Mutating a minibinder against the DnaB-binding domain of DnaG

The target is a bacterial protein containing the DnaB-binding domain of DNA primase DnaG.

Target sequence: MKHSCRNRNAKALRDDEARDFLREQNWREILPQVPDTEILVRVLESDLRPSEAASLNAFMATLSPPDEALVSSWLLQKVPPNAGTMVEKWWLGIRQAVLRRQLEVAQNRIKRPQLSTGDVVNLQKQILDLQEQLHELSEFSPARVADG

Starting binder: MSAASRLSAEELEEIRGPFSPEDREMLRYIAAYLVFGFDGSDEEEAEERRLEIAEQLAAPSGAPQ

Backbone model:
């Protein structure tokens, strides 16, 4: 009995899973807070299907010449192995970076002089909420480290 | 609370401060993967796909760089 040579099917499944994962995320809320994400936002807003040449060409045609050159340059750059399976971990890292940055900003703002009592209370609530979100992300992600 | 749609431009600028080179590289990897649909697990397959895409984008009278 030949076990299935599913190498291409396995890649297709991982590709679909990563794409579906990101489209289910709150990327419309997160990505505006991250620099250099304009092209990623356009990809997520588009109907781009990379396996179809016409779809890729149509997407590229919507880009300004500098953005088209930038995206084309990615073809020349190293693509890490297992990119499809790594997307979820990279996304989690981005979410944590955004939350840590928001926490840092809130912690700096609460130190400003001349805050009203209402402003202080609102900032304290925001800080606690951000700390809870960061805690929840750490519980959700690293419990199954492959090191075991 | 919705963060991005309720933030002023000044607040967004504070939050969007320098991300690490590693974070920016991760974003590029995500975007490239979604645009081109391949990864580096099989270098031969990735190179075939890269060449196909480069040919599609260059067109016969294109200006390679």
């Amino acid at each position: 009995m030949k076990h299935s040579c599913r190498n291409r099917n396995a890649k297709a499944l991982r590709d679909d899973e990563a794409r579906d994962f990101l489209r289910e995320q709150n990327w419309r809320e997160i990505l505006p807070q991250v620099p250099d994400t304009e092209i990623l936002v356009r990809v997520l807003e588009s109907d781009l299907r990379p396996s179809e040449a016409a779809s890729l060409n149509a997407f590229m045609a919507t880009l300004s010449p500098p953005d088209e050159a930038l995206v084309s340059s990615w073809l020349l750059q190293k693509v890490p192995p297992n990119a499809g399976t790594m997307v979820e971990k990279w996304w989690l890292g981005i979410r944590q970076a955004v939350l840590r940055r928001q926490l840092e900003v809130a912690q700096n703002r609460i130190k400003r002089p001349q805050l009203s009592t209402g402003d202080v209370v609102n900032l304290q609530k925001q800080i606690l909420d951000l700390q809870e979100q960061l805690h929840e992300l750490s519980e959700f992600s690293p419990a199954r480290v492959a090191d075991g | 609370m919705s963060a991005a749609s309720r933030l002023s431009a000044e607040e967004l600028e504070e939050i969007r401060g320098p991300f690490s080179p590693e974070d920016r590289e991760m974003l590029r990897y995500i975007a490239a993967y979604l645009v081109f649909g391949f990864d580096g697990s099989d270098e031969e397959e990735a190179e075939e796909r890269r060449l196909e895409i480069a040919e599609q984008l260059a067109a016969p009278s294109g200006a390679p760089q």

All structures and binding effects described here are computed, and none has been measured.

The first candidate carries Gly37Gln, in a binder loop where the glycine only grazes target Asp15 and Pro50. The predicted hold on the target is neither tighter nor looser. The glutamine rests against both residues, but binder Asp39 loses a hydrogen bond to the target backbone, which may offset the gain. The starting design remains the incumbent.

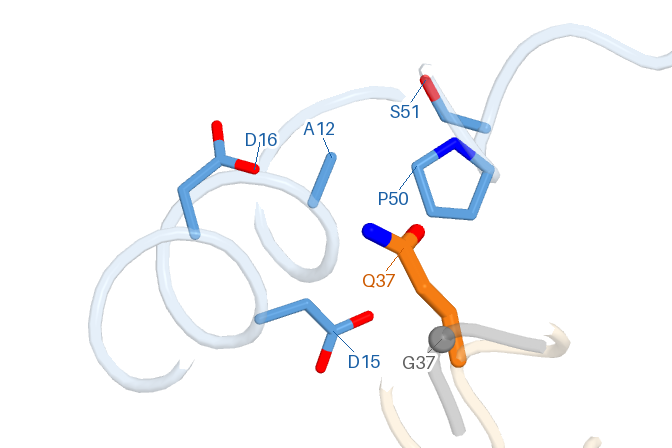
Gly37Gln, with the old residue in gray, the new one in orange and target residues, including Asp15 and Pro50, in blue. The close-ups each come from a single predicted structure, whose polar contacts are dashed; only those that persist from model to model count as bonds in the text.

Phe36Met replaces a ring in the binder's second helix that sits among target Leu56, Val71, Trp74 and Leu75. Predicted binding is weaker, and the mutation is dropped. The complex cannot be modelled reliably, so we can only suspect that a flexible methionine fills this hydrophobic site less well.

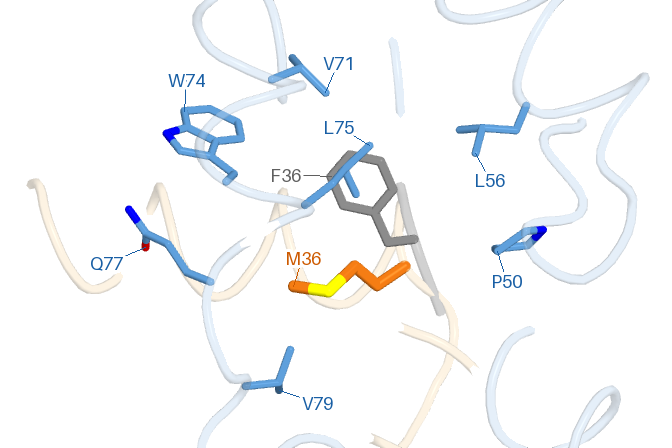
Phe36Met with target Leu56, Val71, Trp74 and Leu75.

Next, Leu27Tyr comes with Asp39Lys. The second-helix leucine lies against target Thr37, while the loop aspartate contacts target Asn82 and hydrogen-bonds to the backbone of Ala83. With these mutations, the binder is predicted to bind less tightly. No dependable structure emerges to apportion the blame, and the incumbent stays.

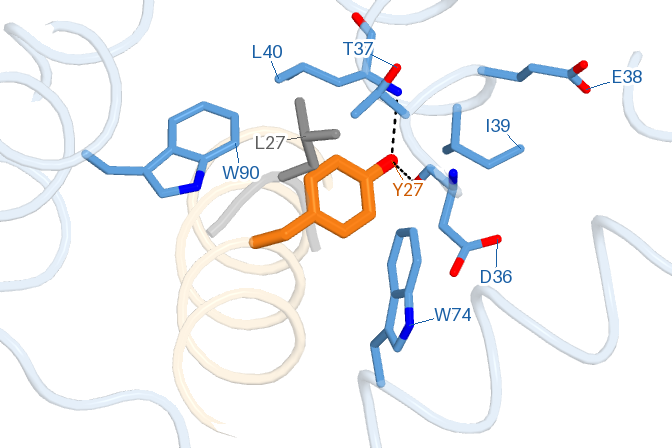
Leu27Tyr with target Asp36, Thr37 and Leu40.

Ala32Ser and Leu57Phe alter a second-helix contact with target Trp74 and a third-helix contact with target Met60. Modelled binding is preserved, and neither is adopted. The serine still meets Trp74, and the phenylalanine adds target Leu56 and Leu75. Binder Asp39 and Ser41 lose hydrogen bonds, however, perhaps cancelling the extra packing.

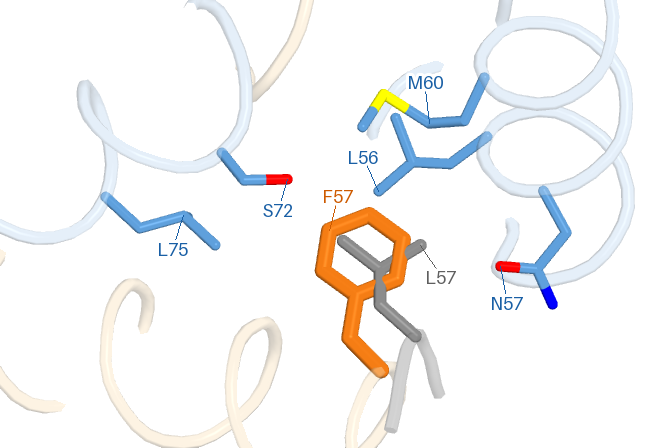
Leu57Phe with target Leu56, Met60 and Leu75.

Phe38Leu trims a residue in the loop after the second helix, where the ring leans on target Leu75. The computed hold is tighter, making this the new incumbent. The leucine lies against target Val79 instead. As the only mutation it earns the credit, probably because a smaller, branched hydrophobe fits better beside this target loop.

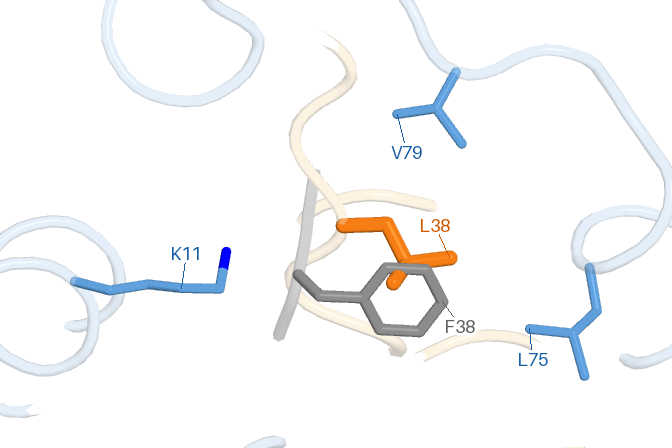
Phe38Leu with target Lys11, Leu75 and Val79.

On that background come Met1Asp and Glu45Pro. The terminal methionine has no lasting target contact, and the third-helix glutamate just brushes target Lys11. Predicted binding is weaker, so both are discarded. Neither new residue engages the target, and binder Arg24 loses its salt bridge to target Asp36. Proline may disturb the helix, but the contacts give no clear cause.

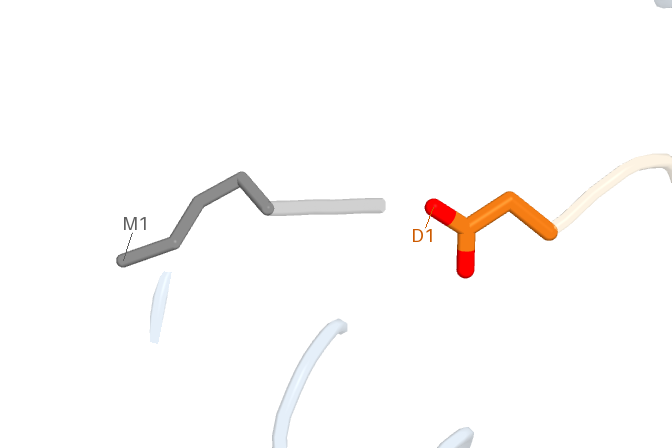
Met1Asp, with the old binder laid onto the new pose and no target residue near enough to draw.

Arg16Ala and Ser41Glu change two hydrogen-bonding residues. The first-helix arginine bonds to the backbone of target Pro32 and touches Gln33, and the loop serine bonds to target Asn82. The modelled binder holds less tightly, and the incumbent stands. The alanine only skims target Arg101, and the glutamate target Pro81 and Asn82. The missing hydrogen bonds are a plausible cause, though either site could be responsible.

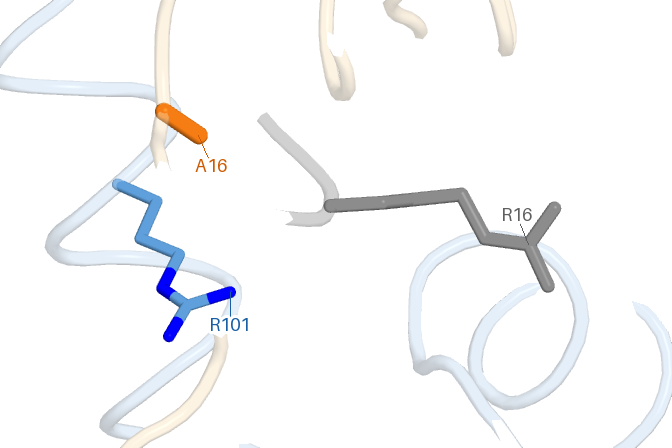
Arg16Ala near target Arg101, with the old binder laid onto the new pose.

Ala31Phe is paired with Ser41His. The second-helix alanine sits against target Leu40 and Trp74, and the serine again starts out bonded to target Asn82. Predicted binding is severely impaired, and the pair is rejected. The phenylalanine keeps the alanine's partners, but neighbouring binder Tyr29 and Ile30 lose target Trp90 and Leu40 respectively, as though the ring were wedging the helix aside. The histidine also gives up the bonds to Asn82.

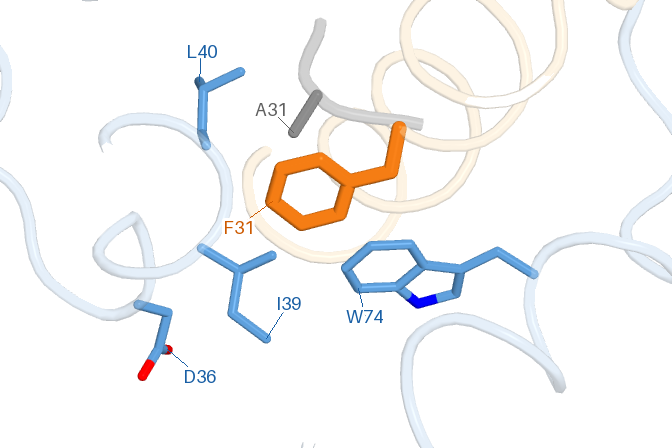
Ala31Phe with target Ile39, Leu40 and Trp74.

Ile30Phe and Ala54Tyr introduce two rings. The second-helix isoleucine nestles among target Leu40, Trp90 and Trp91, while the third-helix alanine hardly reaches target Leu75. The predicted hold is far looser, and neither is kept. The phenylalanine retains Trp90 but trades its other partners for target Leu22 and Val87, and the tyrosine settles on Leu75. Binder Tyr29 and Ala31 both lose contacts, which suggests crowding along the second helix.

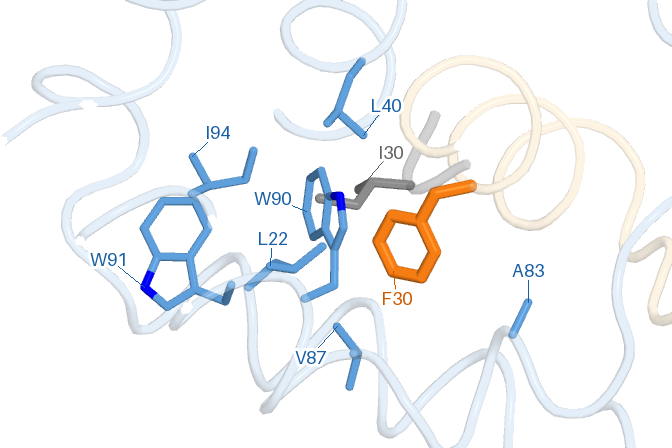
Ile30Phe with target Leu22, Leu40, Val87, Trp90 and Trp91.

The next candidate combines Ile15Glu and Arg50Phe. The first-helix isoleucine lies along target Arg101 and Gln102, and the third-helix arginine touches target Leu75 and hydrogen-bonds to its backbone. Computed binding is much weaker, leaving the incumbent in place. There is no trustworthy model of the new contacts. Chemically, one mutation puts charge where there was nonpolar packing and the other removes a hydrogen-bond donor, so either could be costly.

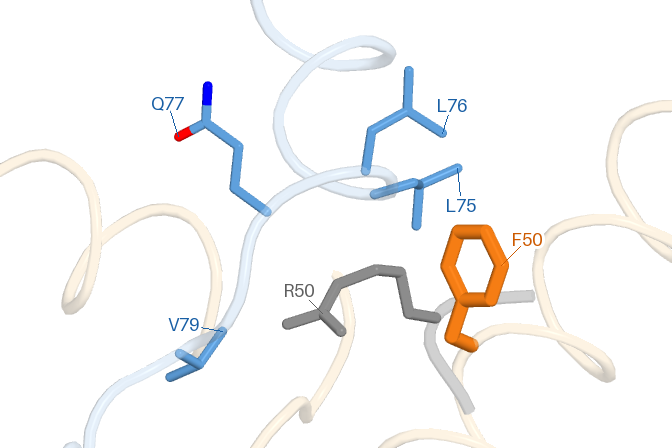
Arg50Phe with target Leu75, Leu76, Gln77 and Val79.

Leu7Trp and Glu45Gln replace a leucine in the N-terminal loop that rests on target Gln33, and the glutamate that brushes target Lys11. The binder is predicted to bind about as tightly, so the incumbent is retained. The tryptophan moves to target Gln102 and Val105, apparently exchanging one patch for a comparable one. The glutamine finds no stable partner.

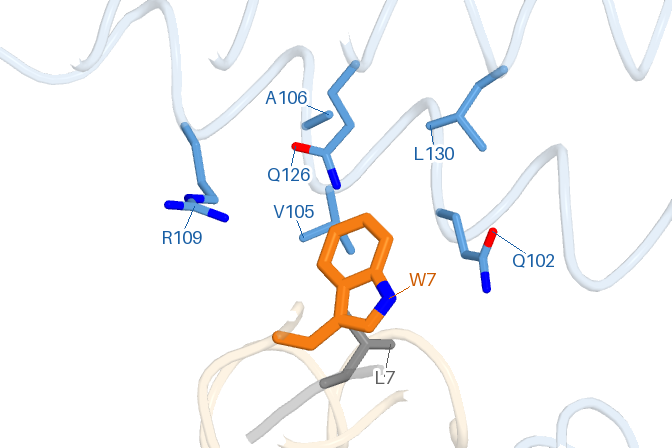
Leu7Trp near target Gln102 and Val105, with the old binder laid onto the new pose.

Ser5Ala accompanies Leu57Glu. The loop serine makes glancing contact with target Glu29, and the leucine sits on target Met60. Modelled binding is greatly impaired, and both are dropped. The alanine stays marginal, while the glutamate hydrogen-bonds to target Ser72 and leaves Met60. Since phenylalanine was tolerated here, the likelier culprit is a charge placed on a hydrophobic patch.

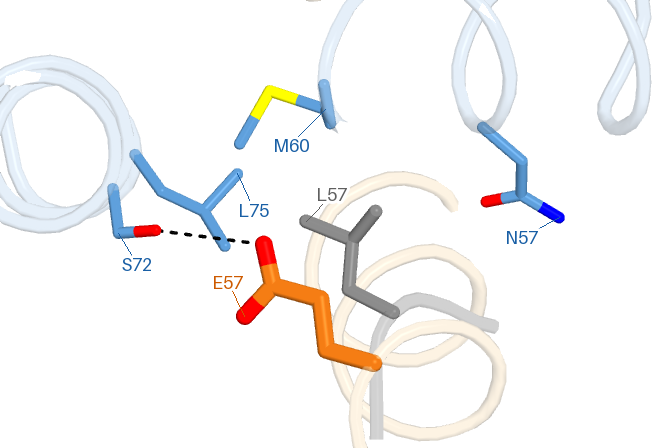
Leu57Glu with target Met60, Ser72 and Leu75.

Pro18Gly and Phe36Tyr come next. The first-helix proline has no persistent target contact, and the phenylalanine in the incumbent touches target Leu56, Val71 and Leu75. The predicted hold tightens, and both mutations join Phe38Leu in the incumbent. The tyrosine keeps those partners, adds target Trp74 and hydrogen-bonds to the backbone of Val71. A ring whose hydroxyl can satisfy a backbone group is an attractive explanation. Yet the glycine, though it only grazes target Arg101, may help nearby residues settle, as binder Arg16 and Arg24 now meet target Pro35.

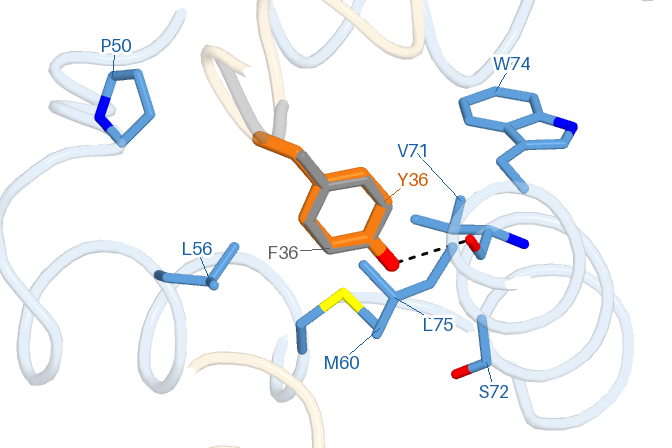
Phe36Tyr with target Leu56, Val71, Trp74 and Leu75.

Arg6Gln and Gln56Ile change a loop arginine with no regular partner and a third-helix glutamine lying on target Ala53. Predicted binding is essentially the same, and neither goes forward. Binder position 6 stays unengaged. The isoleucine keeps Ala53 and hydrogen-bonds through its backbone to target Asn57, contacts that seem to ask little of the side chain.

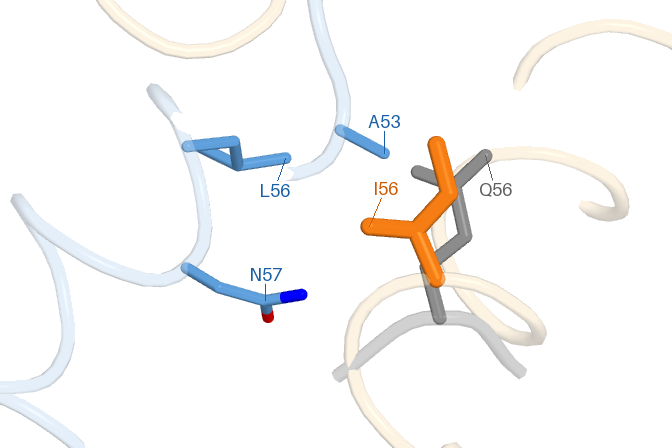
Gln56Ile with target Ala53, Leu56 and Asn57.

Ala31Ile, on its own, enlarges the alanine facing target Trp74. The modelled binder holds just as tightly, and alanine stays. The isoleucine also reaches target Ile39 and Leu40, but binder Ile30 loses Leu40 and binder Leu27 loses target Val34. The added bulk seems to redistribute packing without improving it.

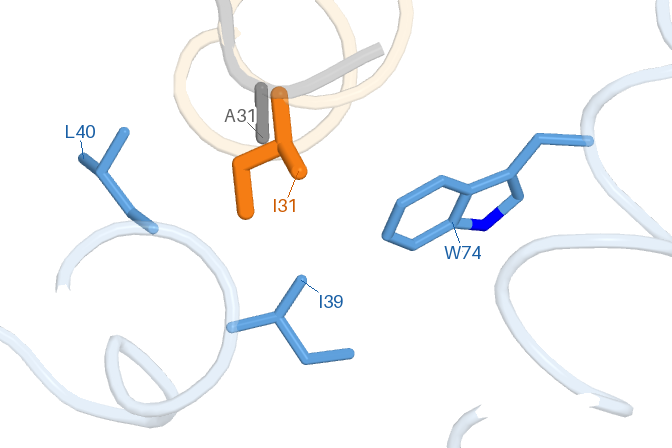
Ala31Ile with target Ile39, Leu40 and Trp74.

Leu12Phe is combined with Asp39Asn. The first-helix leucine touches target Gln33, and the aspartate hydrogen-bonds to the backbone of target Asn82 and Ala83. Predicted binding is sharply impaired, and the incumbent stands. The phenylalanine keeps Gln33 and adds target Pro32, whereas the asparagine loses both bonds and merely skims target Pro81. A carboxylate is well suited to accepting bonds from successive backbone amides, which could explain why both the asparagine and lysine candidates suffer, though neither isolates the position.

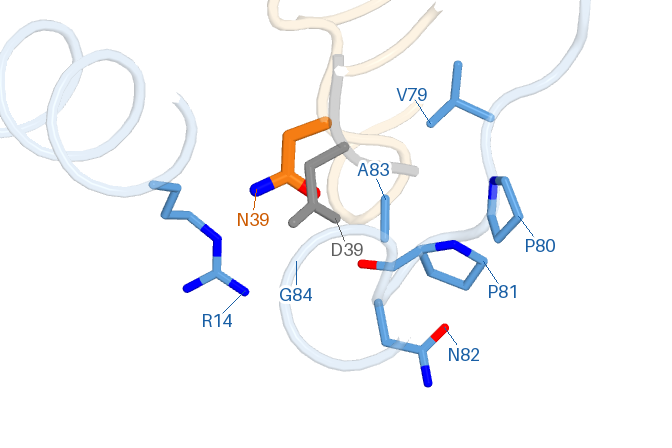
Asp39Asn with target Pro81, Asn82 and Ala83.

Glu14Gly and Tyr33Ile shorten two helical side chains. The glutamate rests on target Val105, and the tyrosine spans target Asp15, Ala18, Ala83, Gly84 and Val87. The computed hold is looser, so the pair is set aside. The glycine has no settled contact, and the isoleucine reaches only Ala83. It is probably too short to bridge the two target helices, and glycine may also destabilize the binder's first helix.

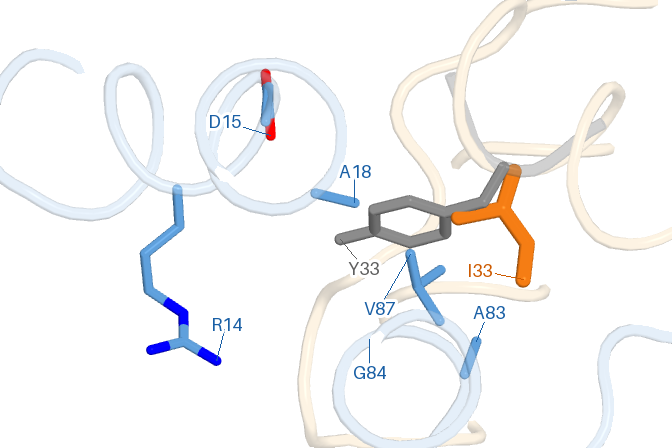
Tyr33Ile with target Asp15, Ala18, Ala83, Gly84 and Val87.

Glu11Asp comes with Leu34Ile. The first-helix glutamate touches target Val105 and forms a salt bridge with Arg109, while the second-helix leucine meets target Arg19, Leu22 and Val43. Predicted binding is about the same, and the incumbent is unchanged. The aspartate keeps the salt bridge, and the isoleucine swaps Leu22 for target Ala18. Conserving charge at one site and hydrophobicity at the other appears sufficient.

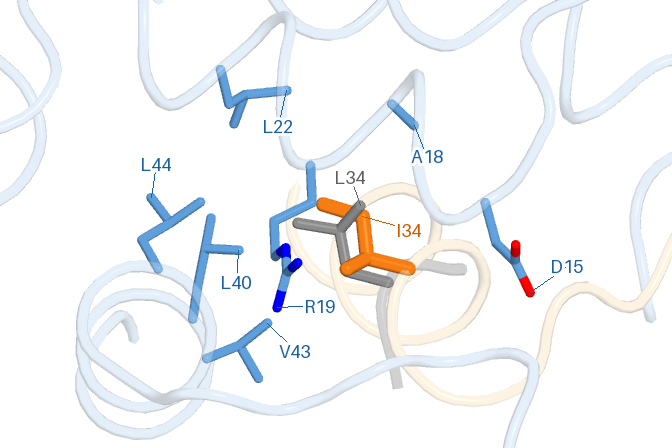
Leu34Ile with target Ala18, Arg19, Leu22 and Val43.

Ala3Phe and Glu14Arg replace an alanine in the N-terminal loop that scarcely reaches target Gln102 and Gln126, and the glutamate on target Val105. The binder is predicted to bind more tightly and becomes the incumbent. The phenylalanine beds down among target Gln102, Val105, Ala106, Gln126 and Leu130, while the arginine has no consistent partner. The ring plausibly anchors a loose terminus, though a contribution from the charge reversal cannot be excluded.

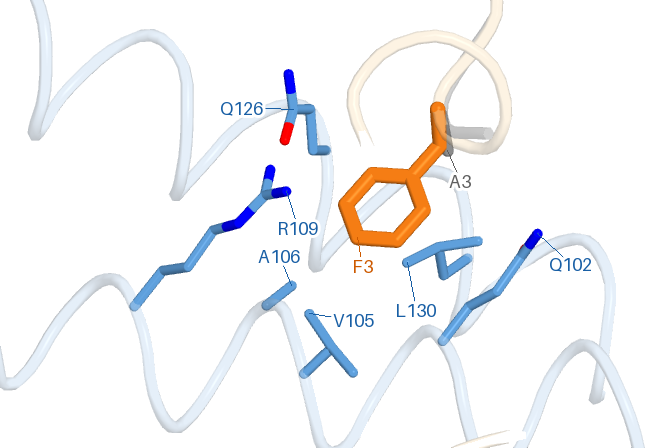
Ala3Phe with target Gln102, Val105, Ala106, Gln126 and Leu130.

This candidate is the best overall, carrying Ala3Phe, Glu14Arg, Pro18Gly, Phe36Tyr and Phe38Leu. Its interface is modelled with confidence, and its predicted binding is far better than that of the starting design.

Final binder: MSFASRLSAEELERIRGGFSPEDREMLRYIAAYLVYGLDGSDEEEAEERRLEIAEQLAAPSGAPQ

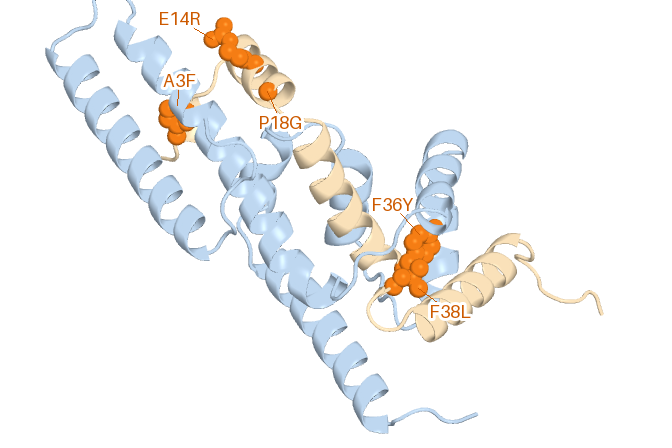
The final complex, with the target in pale blue, the binder in pale orange and side chains that differ from the start as orange spheres.

The predictions favor an interface centred on the binder's second helix. They prefer aromatic residues at position 36, where tyrosine also bonds to the backbone of target Val71, and at position 33, where it bridges two target helices. Aliphatic residues suit binder positions 30 and 34, and alanine or isoleucine suits 31. In the following loop, they favor leucine at 38 against target Val79, with aspartate at 39 and serine at 41 bonding to the target around Asn82.

On the flanks, the favored binder has phenylalanine at 3, hydrophobic residues at 15 and 57, an acid at 11 facing target Arg109, and arginine at 16 and 50. The predictions argue against methionine at binder position 36 and, less certainly because these mutations came in pairs, against rings at 30 or 31, glutamate at 15 or 57, and replacing the aspartate at 39.